Tuning a nanobody against a DUF2255 family protein

The target is a DUF2255 family protein from an unclassified Chloroflexota bacterium, or possibly one domain of that protein.

Target sequence: MSFPPATLALLDRTAEVDIETRSAKGAAHRVPIWVVVDGEDVFVRTYRGDKSRWYRELRAAPGALVAGSKRIGVRAVPATDRESIRRTSDAYRAKYAKSGSLNSMLRQAVLDTTLRLEPA

Starting nanobody (VHH) sequence: QVQLVETGGGLVQPGGSLRLSCTASGFTFDDYDMNWVRQAPGKGLEWLSGILDDGSDTQYADSVKGRFTISRDNAKNTLYLQMNSLQPDDTAVYFCAKPKHDTLPDFGSVHGGIWGQGTQVTVSS

This is the structural model for those sequences.
């Protein structure tokens, strides 16, 4: 299963993509995150680790990305192998090269938060 | 309610130093990256510096690198800007700024945040 090419293009060009997640009791939460695309793969990372509610909730149950008017169902797969981490870091460098905040996503301390998102 | 209160501005001669403070309340301070921005008379906002929520990394605009130092004391909910080698071009109102969201690592932006009232810095001989 892979995302449609139009979906990958939308995610790649959208600087701040909302992630929608739900608590165990069903309460929905929506916050902006940085989403990157490499090839057919969609990666995300949190610089805040376990402080990040969207990260904890997305690891526990499927959620959705919201970009423009499009809502895209996703599930998270840990992607902590060396290659996925490198691909994610390189994609952040390419997409956010002009951001003063780029380094916060590249620190050793956050690399193990790397997730691959798959269609759900 | 979120409040950011800047203090420490004033009149200083060229070459002088000032230390600005920003006291934060109404939110969990150590969940947020923080920024300093300024606005000179008749000019737009200029981003100066940002610092990560835990203080582990900092960024500076080229115009202030080597002269200004950002820091934070999360136990006191306070952000600081040490300004050295001040010049007349540094005359401005200085603001601390909180990002709208704690989920974006975007402390290089002047958009969508909450600002303090500002403190005036005047560098004049």
């Amino acid at each position: 299963m892979s995302f449609p090419p139009a979906t990958l293009a939308l995610l790649d060009r959208t600087a701040e993509v909302d992630i929608e997640t739900r608590s165990a009791k069903g309460a929905a939460h929506r916050v902006p995150i940085w989403v990157v695309v490499d090839g057919e793969d969609v990666f995300v990372r949190t610089y805040r680790g376990d402080k990040s509610r969207w990260y904890r909730e997305l690891r526990a149950a499927p959620g959705a990305l919201v970009a423009g008017s499009k809502r895209i169902g996703v599930r998270a797969v840990p992607a902590t192998d060396r290659e996925s981490i490198r691909r994610t870091s390189d994609a952040y460098r390419a997409k956010y090269a002009k951001s003063g905040s780029l380094n916060s996503m590249l620190r050793q301390a956050v690399l193990d938060t790397t997730l691959r998102l798959e269609p759900a | 309610q979120v409040q950011l209160v800047e203090t420490g501005g004033g009149l200083v001669q060229p070459g002088g130093s000032l230390r600005l403070s920003c006291t934060a309340s109404g939110f969990t301070f150590d969940d947020y990256d923080m920024n300093w921005v300024r606005q000179a008379p008749g000019k737009g906002l200029e981003w100066l510096s940002g610092i990560l929520d835990d203080g582990s990394d900092t960024q500076y605009a080229d115009s202030v690198k080597g002269r200004f130092t950002i820091s934070r004391d999360n136990a006191k909910n306070t952000l600081y800007l040490q300004m050295n080698s001040l010049q007349p071009d540094d005359t401005a109102v200085y603001f601390c700024a909180k990002p709208k969201h704690d989920t974006l690592p975007d402390f290089g932006s002047v958009h969508g945040g909450i600002w303090g009232q500002g403190t005036q810095v005047t560098v004049s001989s």

The target's site is made mostly of loops, which carry Glu16, Trp34, Tyr47, Gly100, Ser101 and the positively charged Arg48, Lys51 and Arg107. A strand adds Val31, Pro32 and Ile33, and helices add Trp54, Asn103, Ser104 and Met105.

All structures and binding changes here are computed predictions, not measurements. Numbering runs sequentially along each chain and follows no antibody scheme. Every replacement is made in the binder, and each mutant is built on and compared with the baseline, the best design so far. The first baseline is the starting nanobody, which cannot be placed on the target with confidence.

True or false: with Asp53Phe, the nanobody is predicted to bind less well than the baseline.

Result: False; it is predicted to bind far better. A credible complex now appears, with Phe53 in CDR2 resting against the target's Tyr47 and Arg48. An aromatic ring probably suits the flat faces of tyrosine and arginine better than a small, strongly hydrated carboxylate does. This mutant becomes the baseline.

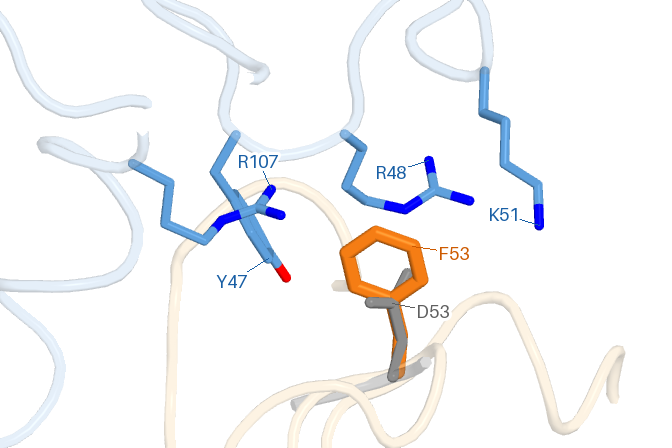
Asp53Phe beside target Tyr47, Arg48, Lys51 and Arg107, with the old side chain gray, the new one orange and the target's residues blue. Dashes in these pictures mark polar contacts in a single prediction; the text goes by what most predictions agree on, which may be fewer bonds.

Is Phe53Trp + Pro105Val + Phe107Leu favourable or unfavourable for binding?

Result: Strongly unfavourable in the prediction, so the baseline stays. In the baseline, Phe53 lies against target Tyr47 and Arg48, while Pro105 in CDR3 nestles among target Trp34, Tyr47, Ser101, Ser104 and Met105. Both Pro105 and Phe107 make backbone hydrogen bonds to that Ser101. The mutant has no reliable placement, and the blame cannot be divided among its replacements.

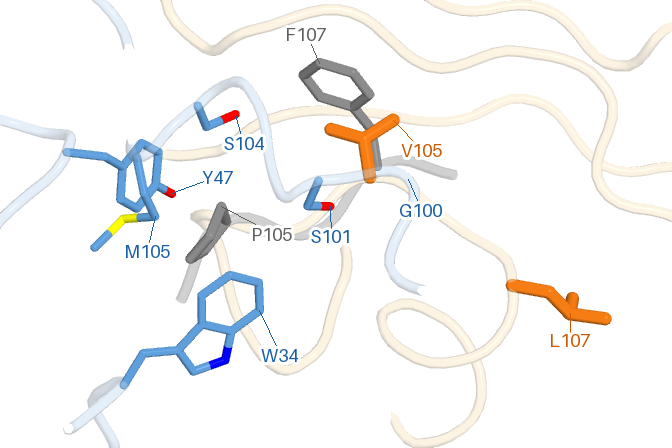
Pro105Val and Phe107Leu laid onto the earlier design's pose, near target Trp34, Tyr47, Ser101 and Met105.

Is binding to the target diminished in the Asp33Pro + Leu104Pro mutant?

Result: Yes, predicted binding is greatly diminished, and neither replacement is kept. The binder's Asp33 touches target Tyr47, and its Leu104 contacts target Glu16, Pro32, Ile33 and Trp34, with a backbone hydrogen bond to Tyr47. With the prolines, no convincing complex emerges. Proline restricts the backbone and lacks an amide hydrogen, so either replacement could distort its loop.

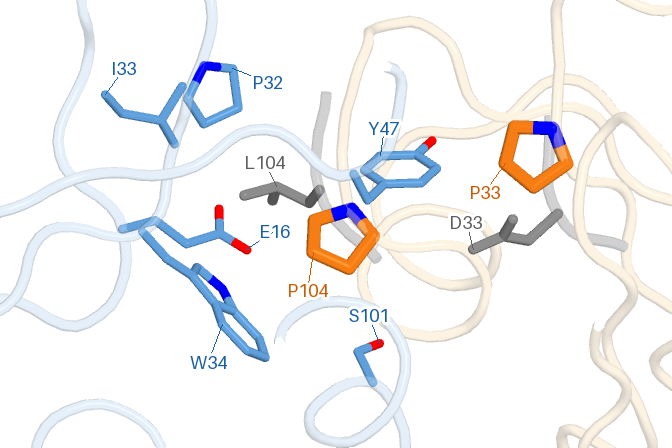
Leu104Pro and Asp33Pro with target Glu16, Pro32, Ile33, Trp34 and Tyr47.

True or false: with Phe53Ile, the nanobody no longer binds as well as the baseline.

Result: True, it is expected to bind far less well, and Phe53 stays. Without the ring against target Tyr47 and Arg48, the binder's position becomes uncertain. Isoleucine is hydrophobic too, but branched and not flat, which suggests that shape matters here as well as greasiness.

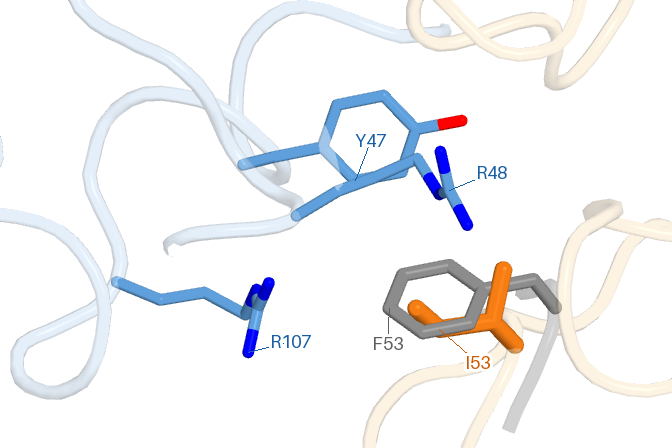
Phe53Ile beside target Tyr47, Arg48 and Arg107.

Would you call Asp31Tyr + His101Tyr + Asp106Ser favourable or unfavourable?

Result: Favourable for predicted binding, and all three enter the baseline. Tyr31 in CDR1 leans on target Arg48 and Lys51, giving up the aspartate's salt bridges to both and its backbone hydrogen bond to Arg48. The binder's Asp30 also loses a backbone bond to Lys51. Tyr101 sits against target Pro32 as the histidine does, and Ser106, like the aspartate, only grazes target Ser101. These contacts do not explain the gain.

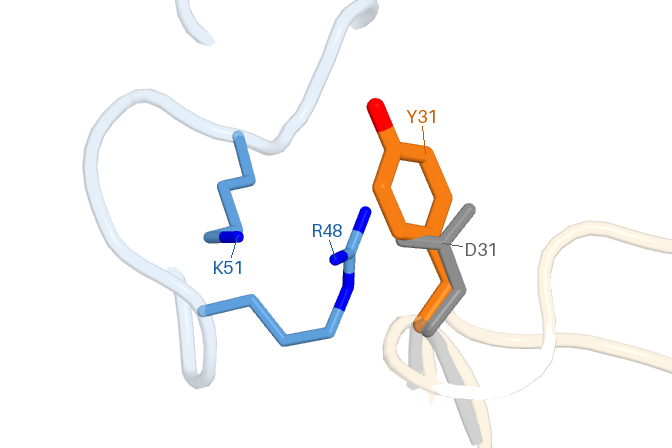
Asp31Tyr beside target Arg48 and Lys51.

Is binding diminished in the Tyr101His + Pro105Gly mutant?

Result: No, computed binding is about the same, and the baseline is unchanged. His101 still meets target Pro32. Gly105 gives up the proline's packing on target Trp34, Tyr47, Ser101, Ser104 and Met105, and merely brushes Tyr47 and Ser101. Why that loss costs so little overall is unclear.

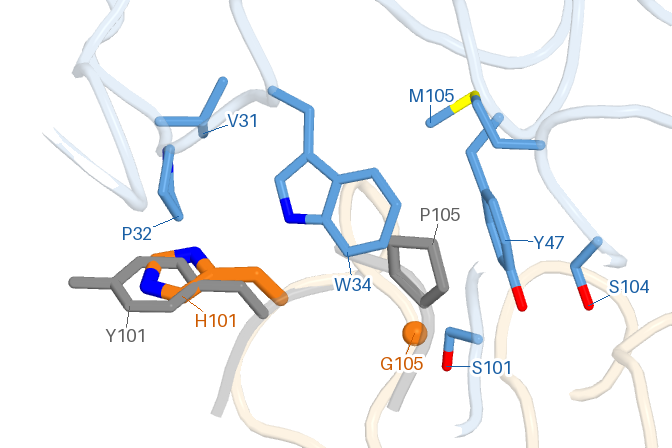
Pro105Gly and Tyr101His with target Pro32, Trp34, Tyr47, Ser101 and Met105.

True or false: Tyr31Asp + Asp33Asn leaves the nanobody binding less well than the baseline.

Result: False; modelled binding improves, and this is the new baseline. Asp31 recovers its salt bridges with target Arg48 and Lys51 and its backbone hydrogen bond to Arg48. Asn33 keeps a hydrogen bond to target Tyr47, though it no longer packs there. Elsewhere, the binder's Leu52 shifts from target Arg107 to Ser104, its Asp102 gains a backbone bond to target Tyr47, and its Phe107 loses one to target Ser101. The pair plausibly puts negative charge where the target can best balance it, although neither replacement is tested alone.

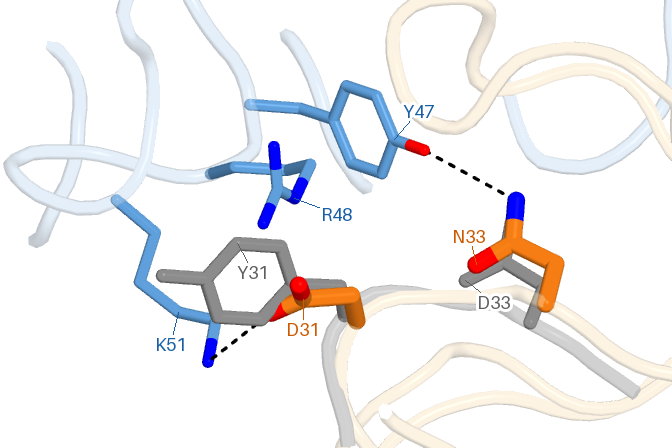
Tyr31Asp and Asp33Asn beside target Tyr47, Arg48 and Lys51.

Is Leu52Met + Pro105Ile favourable or unfavourable for binding?

Result: Very unfavourable, as computed, and the baseline holds. Met52 keeps the leucine's contact with target Tyr47 but not with Ser104. Ile105 leaves the proline's place against target Trp34, Tyr47 and Met105 and hardly reaches Ser101. The binder's Phe107 also loses its packing on that serine. A new hydrogen bond from binder Gln59 to the backbone of target Gly100 apparently cannot make up for the looser fit.

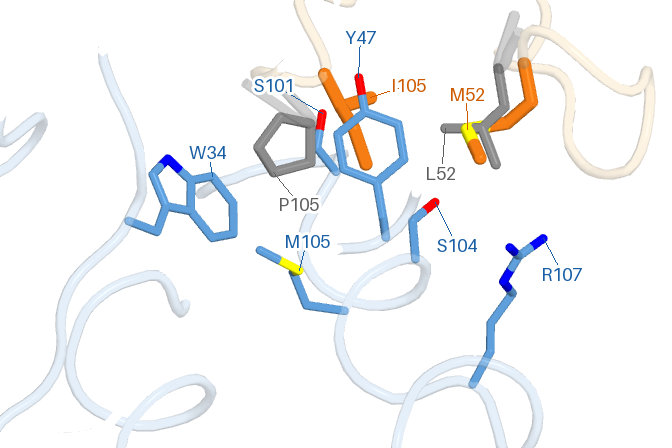
Pro105Ile and Leu52Met with target Trp34, Tyr47, Ser101, Ser104 and Met105.

Is binding diminished in the Gln59Tyr + Leu104Pro + Pro105Gly mutant?

Result: Yes, it is predicted to fall sharply, so the mutant is set aside. Tyr59 presses on target Gly100, which the glutamine only skims. Pro104 abandons the leucine's contacts with target Glu16, Pro32 and Ile33, moves onto Trp34, Tyr47 and Met105, and trades a backbone bond to Tyr47 for one to Ser101. Gly105 touches little. The binder's Thr103 loses its hydrogen bond to the target's Pro32 backbone, and its Phe107 comes off target Gly100. CDR3 seems to have slipped, with the new proline taking the old one's seat.

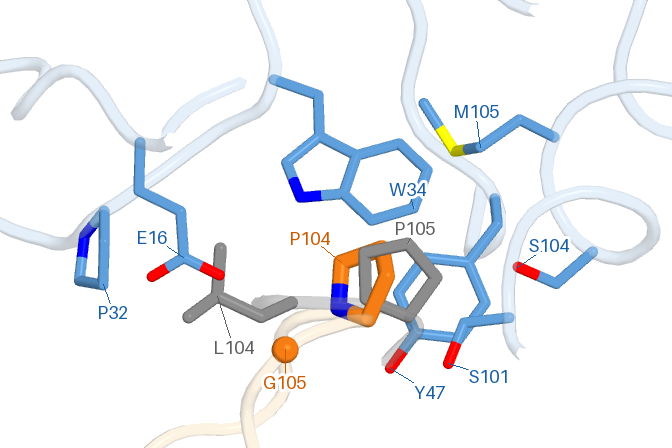
Leu104Pro and Pro105Gly with target Glu16, Pro32, Trp34, Tyr47 and Met105.

True or false: with only Leu104Pro + Pro105Gly, the nanobody no longer binds as well as the baseline.

Result: True, predicted binding is far weaker, and the baseline stays. Pro104 again moves onto target Trp34, Tyr47 and Met105, leaving Gly105 with scant contact. The binder's Thr103 exchanges its bond to target Pro32 for a backbone bond to Tyr47, and its Leu52 loses that tyrosine. The loss therefore does not need Gln59Tyr. Since Gly105 is tolerated in an earlier mutant, Leu104Pro is the likelier cause.

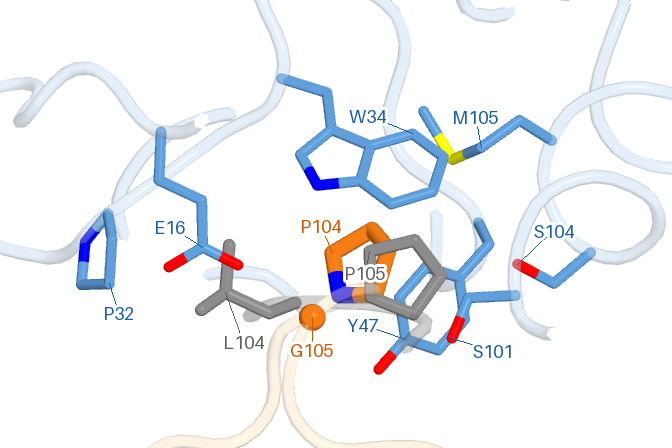
Leu104Pro and Pro105Gly near target Pro32, Trp34, Tyr47, Ser101 and Met105.

Would you judge Tyr101His + Pro105Ala favourable or unfavourable?

Result: Unfavourable by a wide predicted margin, and neither is kept. His101 retains target Pro32 but loses the contact that Tyr101 makes with target Val31 in this baseline. Ala105 keeps the proline's packing partners and adds a backbone bond to target Ser101, while binder Gln59 bonds to the backbone of target Gly100. Such modest changes do not account for the drop. The similar Tyr101His + Pro105Gly looks neutral on an earlier baseline, so the surrounding sequence may matter.

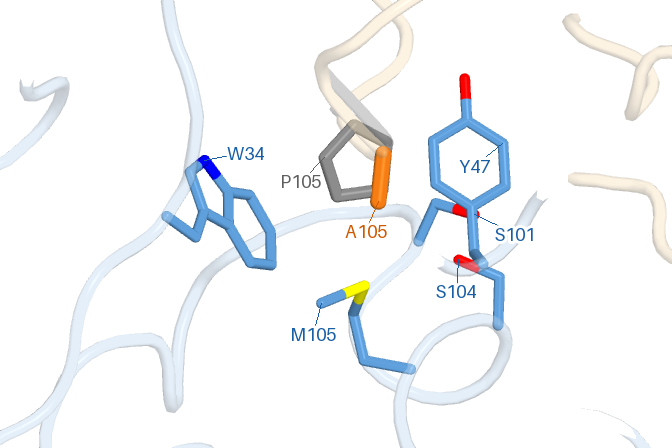
Pro105Ala among target Trp34, Tyr47, Ser101, Ser104 and Met105.

Is binding diminished in the Asp54Gly + Thr103Met mutant?

Result: Yes, severely so in the prediction, and the baseline stands. There, the binder's Asp54 forms a salt bridge with target Arg107, and its Thr103 fits against target Val31 and Trp54 while hydrogen bonding to the Pro32 backbone. The mutant cannot be positioned reliably. Glycine removes the charge and methionine replaces a hydroxyl group with a longer chain, so either could be responsible.

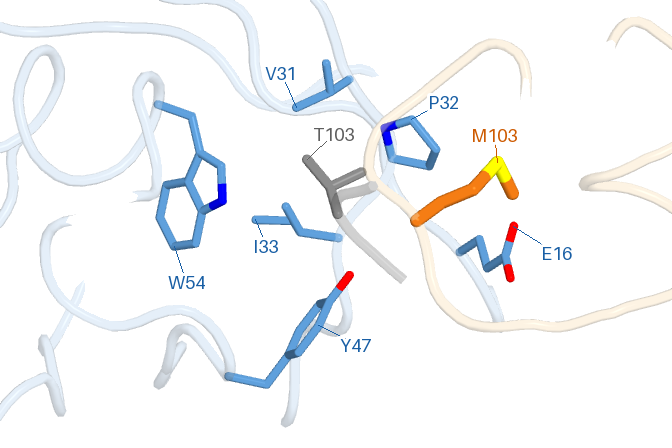
Thr103Met with target Val31, Pro32, Ile33 and Trp54.

True or false: with Thr103Phe + Ser106Asp, the nanobody binds less well than the baseline.

Result: True, modelled binding is much poorer, and the mutant is dropped. No trustworthy complex remains to inspect. Ser106 only skirts target Glu16, Trp34 and Gly100, and an earlier baseline accommodates Asp106. Suspicion thus falls on Phe103, which is bulky and cannot supply the threonine's hydrogen bond to target Pro32.

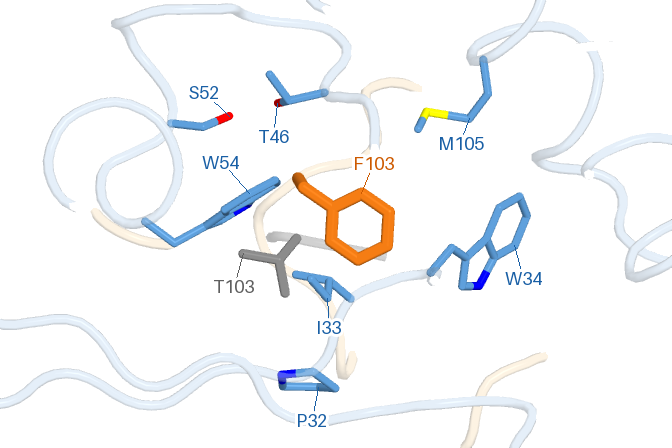
Thr103Phe with target Pro32, Ile33, Trp34 and Trp54.

Is Ser56Glu + Thr103Ile favourable or unfavourable for binding?

Result: Highly unfavourable, as modelled, so the baseline remains. Its Ser56 hydrogen bonds to target Arg107, and glutamate might seem a natural partner for that arginine, yet the mutant finds no dependable binding position. Isoleucine is branched like threonine but has no hydroxyl for the target's Pro32 backbone. That loss may be the cause, or the glutamate may be too long.

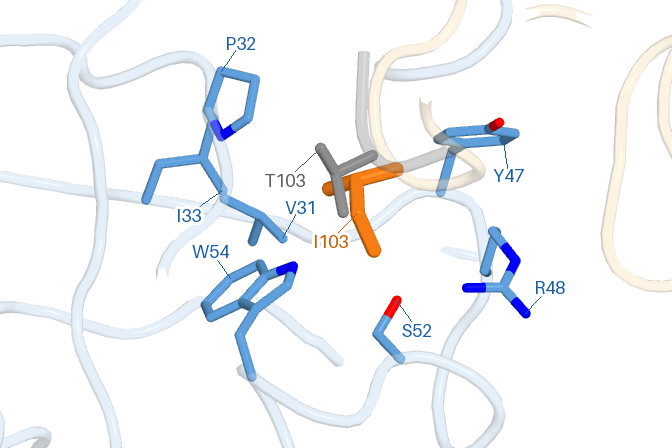
Thr103Ile with target Val31, Pro32, Tyr47 and Trp54.

Is binding diminished in the Ser106Trp mutant?

Result: Yes, computed binding drops steeply, and Ser106 is kept. The serine has only glancing contact with target Glu16, Trp34 and Gly100. In the mutant, the binder's Pro105, Trp106 and Phe107 all gain backbone hydrogen bonds to target Ser101, so the contacts do not explain the loss. The large indole may be awkward to accommodate at this edge.

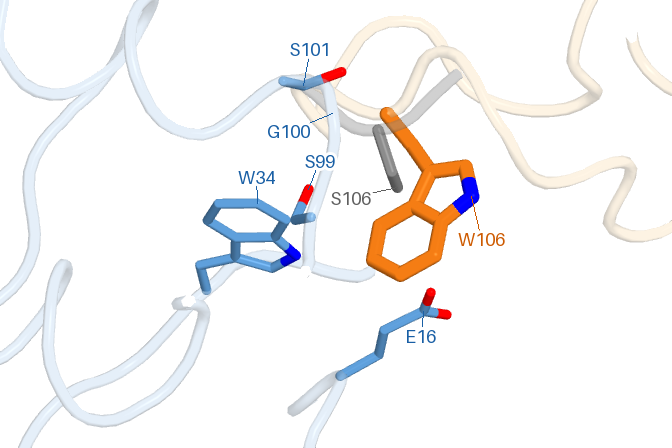
Ser106Trp near target Glu16, Trp34, Gly100 and Ser101.

True or false: with Asp30Ser + Leu52Phe + Leu104Pro, the nanobody no longer binds as well as the baseline.

Result: True, it is expected to bind far more weakly, and the baseline stays. The replacements remove the charge that pairs with target Lys51, enlarge the side chain against target Tyr47 and Ser104, and take away the leucine on target Glu16, Pro32 and Ile33. The resulting complex is too uncertain to read. Every mutant carrying Pro104 fares badly, though always alongside other replacements.

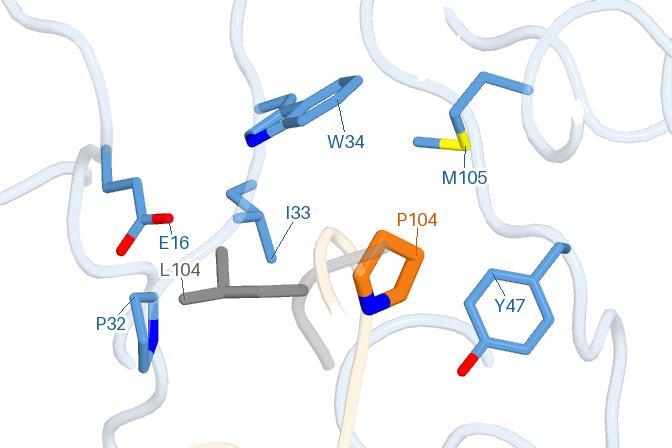
Leu104Pro with target Glu16, Pro32, Ile33 and Tyr47.

The best design overall is the starting nanobody with Asp33Asn + Asp53Phe + His101Tyr + Asp106Ser. It is predicted to bind far better than the start, with moderate confidence in the modelled interface.

Final sequence: QVQLVETGGGLVQPGGSLRLSCTASGFTFDDYNMNWVRQAPGKGLEWLSGILFDGSDTQYADSVKGRFTISRDNAKNTLYLQMNSLQPDDTAVYFCAKPKYDTLPSFGSVHGGIWGQGTQVTVSS

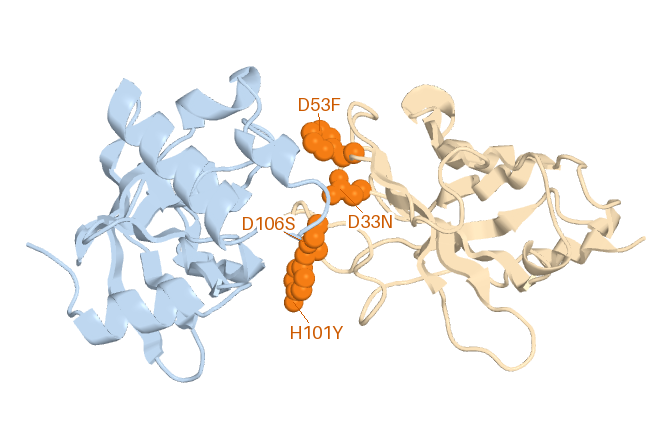
The whole final complex, with the target pale blue, the binder pale orange and the side chains that differ from the start as orange spheres.

What does this target want from a binder? The predictions most clearly favour phenylalanine at binder position 53, against target Tyr47 and Arg48, where aspartate and isoleucine each do far worse. Around it, the favoured design meets positive charge with acidic side chains: Asp30, Asp31 and Asp102 face the target's Arg48 and Lys51 patch, and Asp54, helped by Ser56, faces target Arg107. The binder's Asn33 and Leu52 give target Tyr47 a neutral hydrogen bond partner and a hydrophobic neighbour.

In CDR3, the predictions favour Tyr101 against target Val31 and Pro32, the small hydroxyl-bearing Thr103 bonded to that strand's backbone, and Leu104 on target Glu16, Pro32 and Ile33. Pro105 is the safest choice against target Trp34, Tyr47 and Met105, although glycine is tolerated in one setting. The predictions argue against tryptophan at binder position 106 and, on the less direct evidence of combined replacements, against proline at 104 and larger hydrophobic side chains at 103.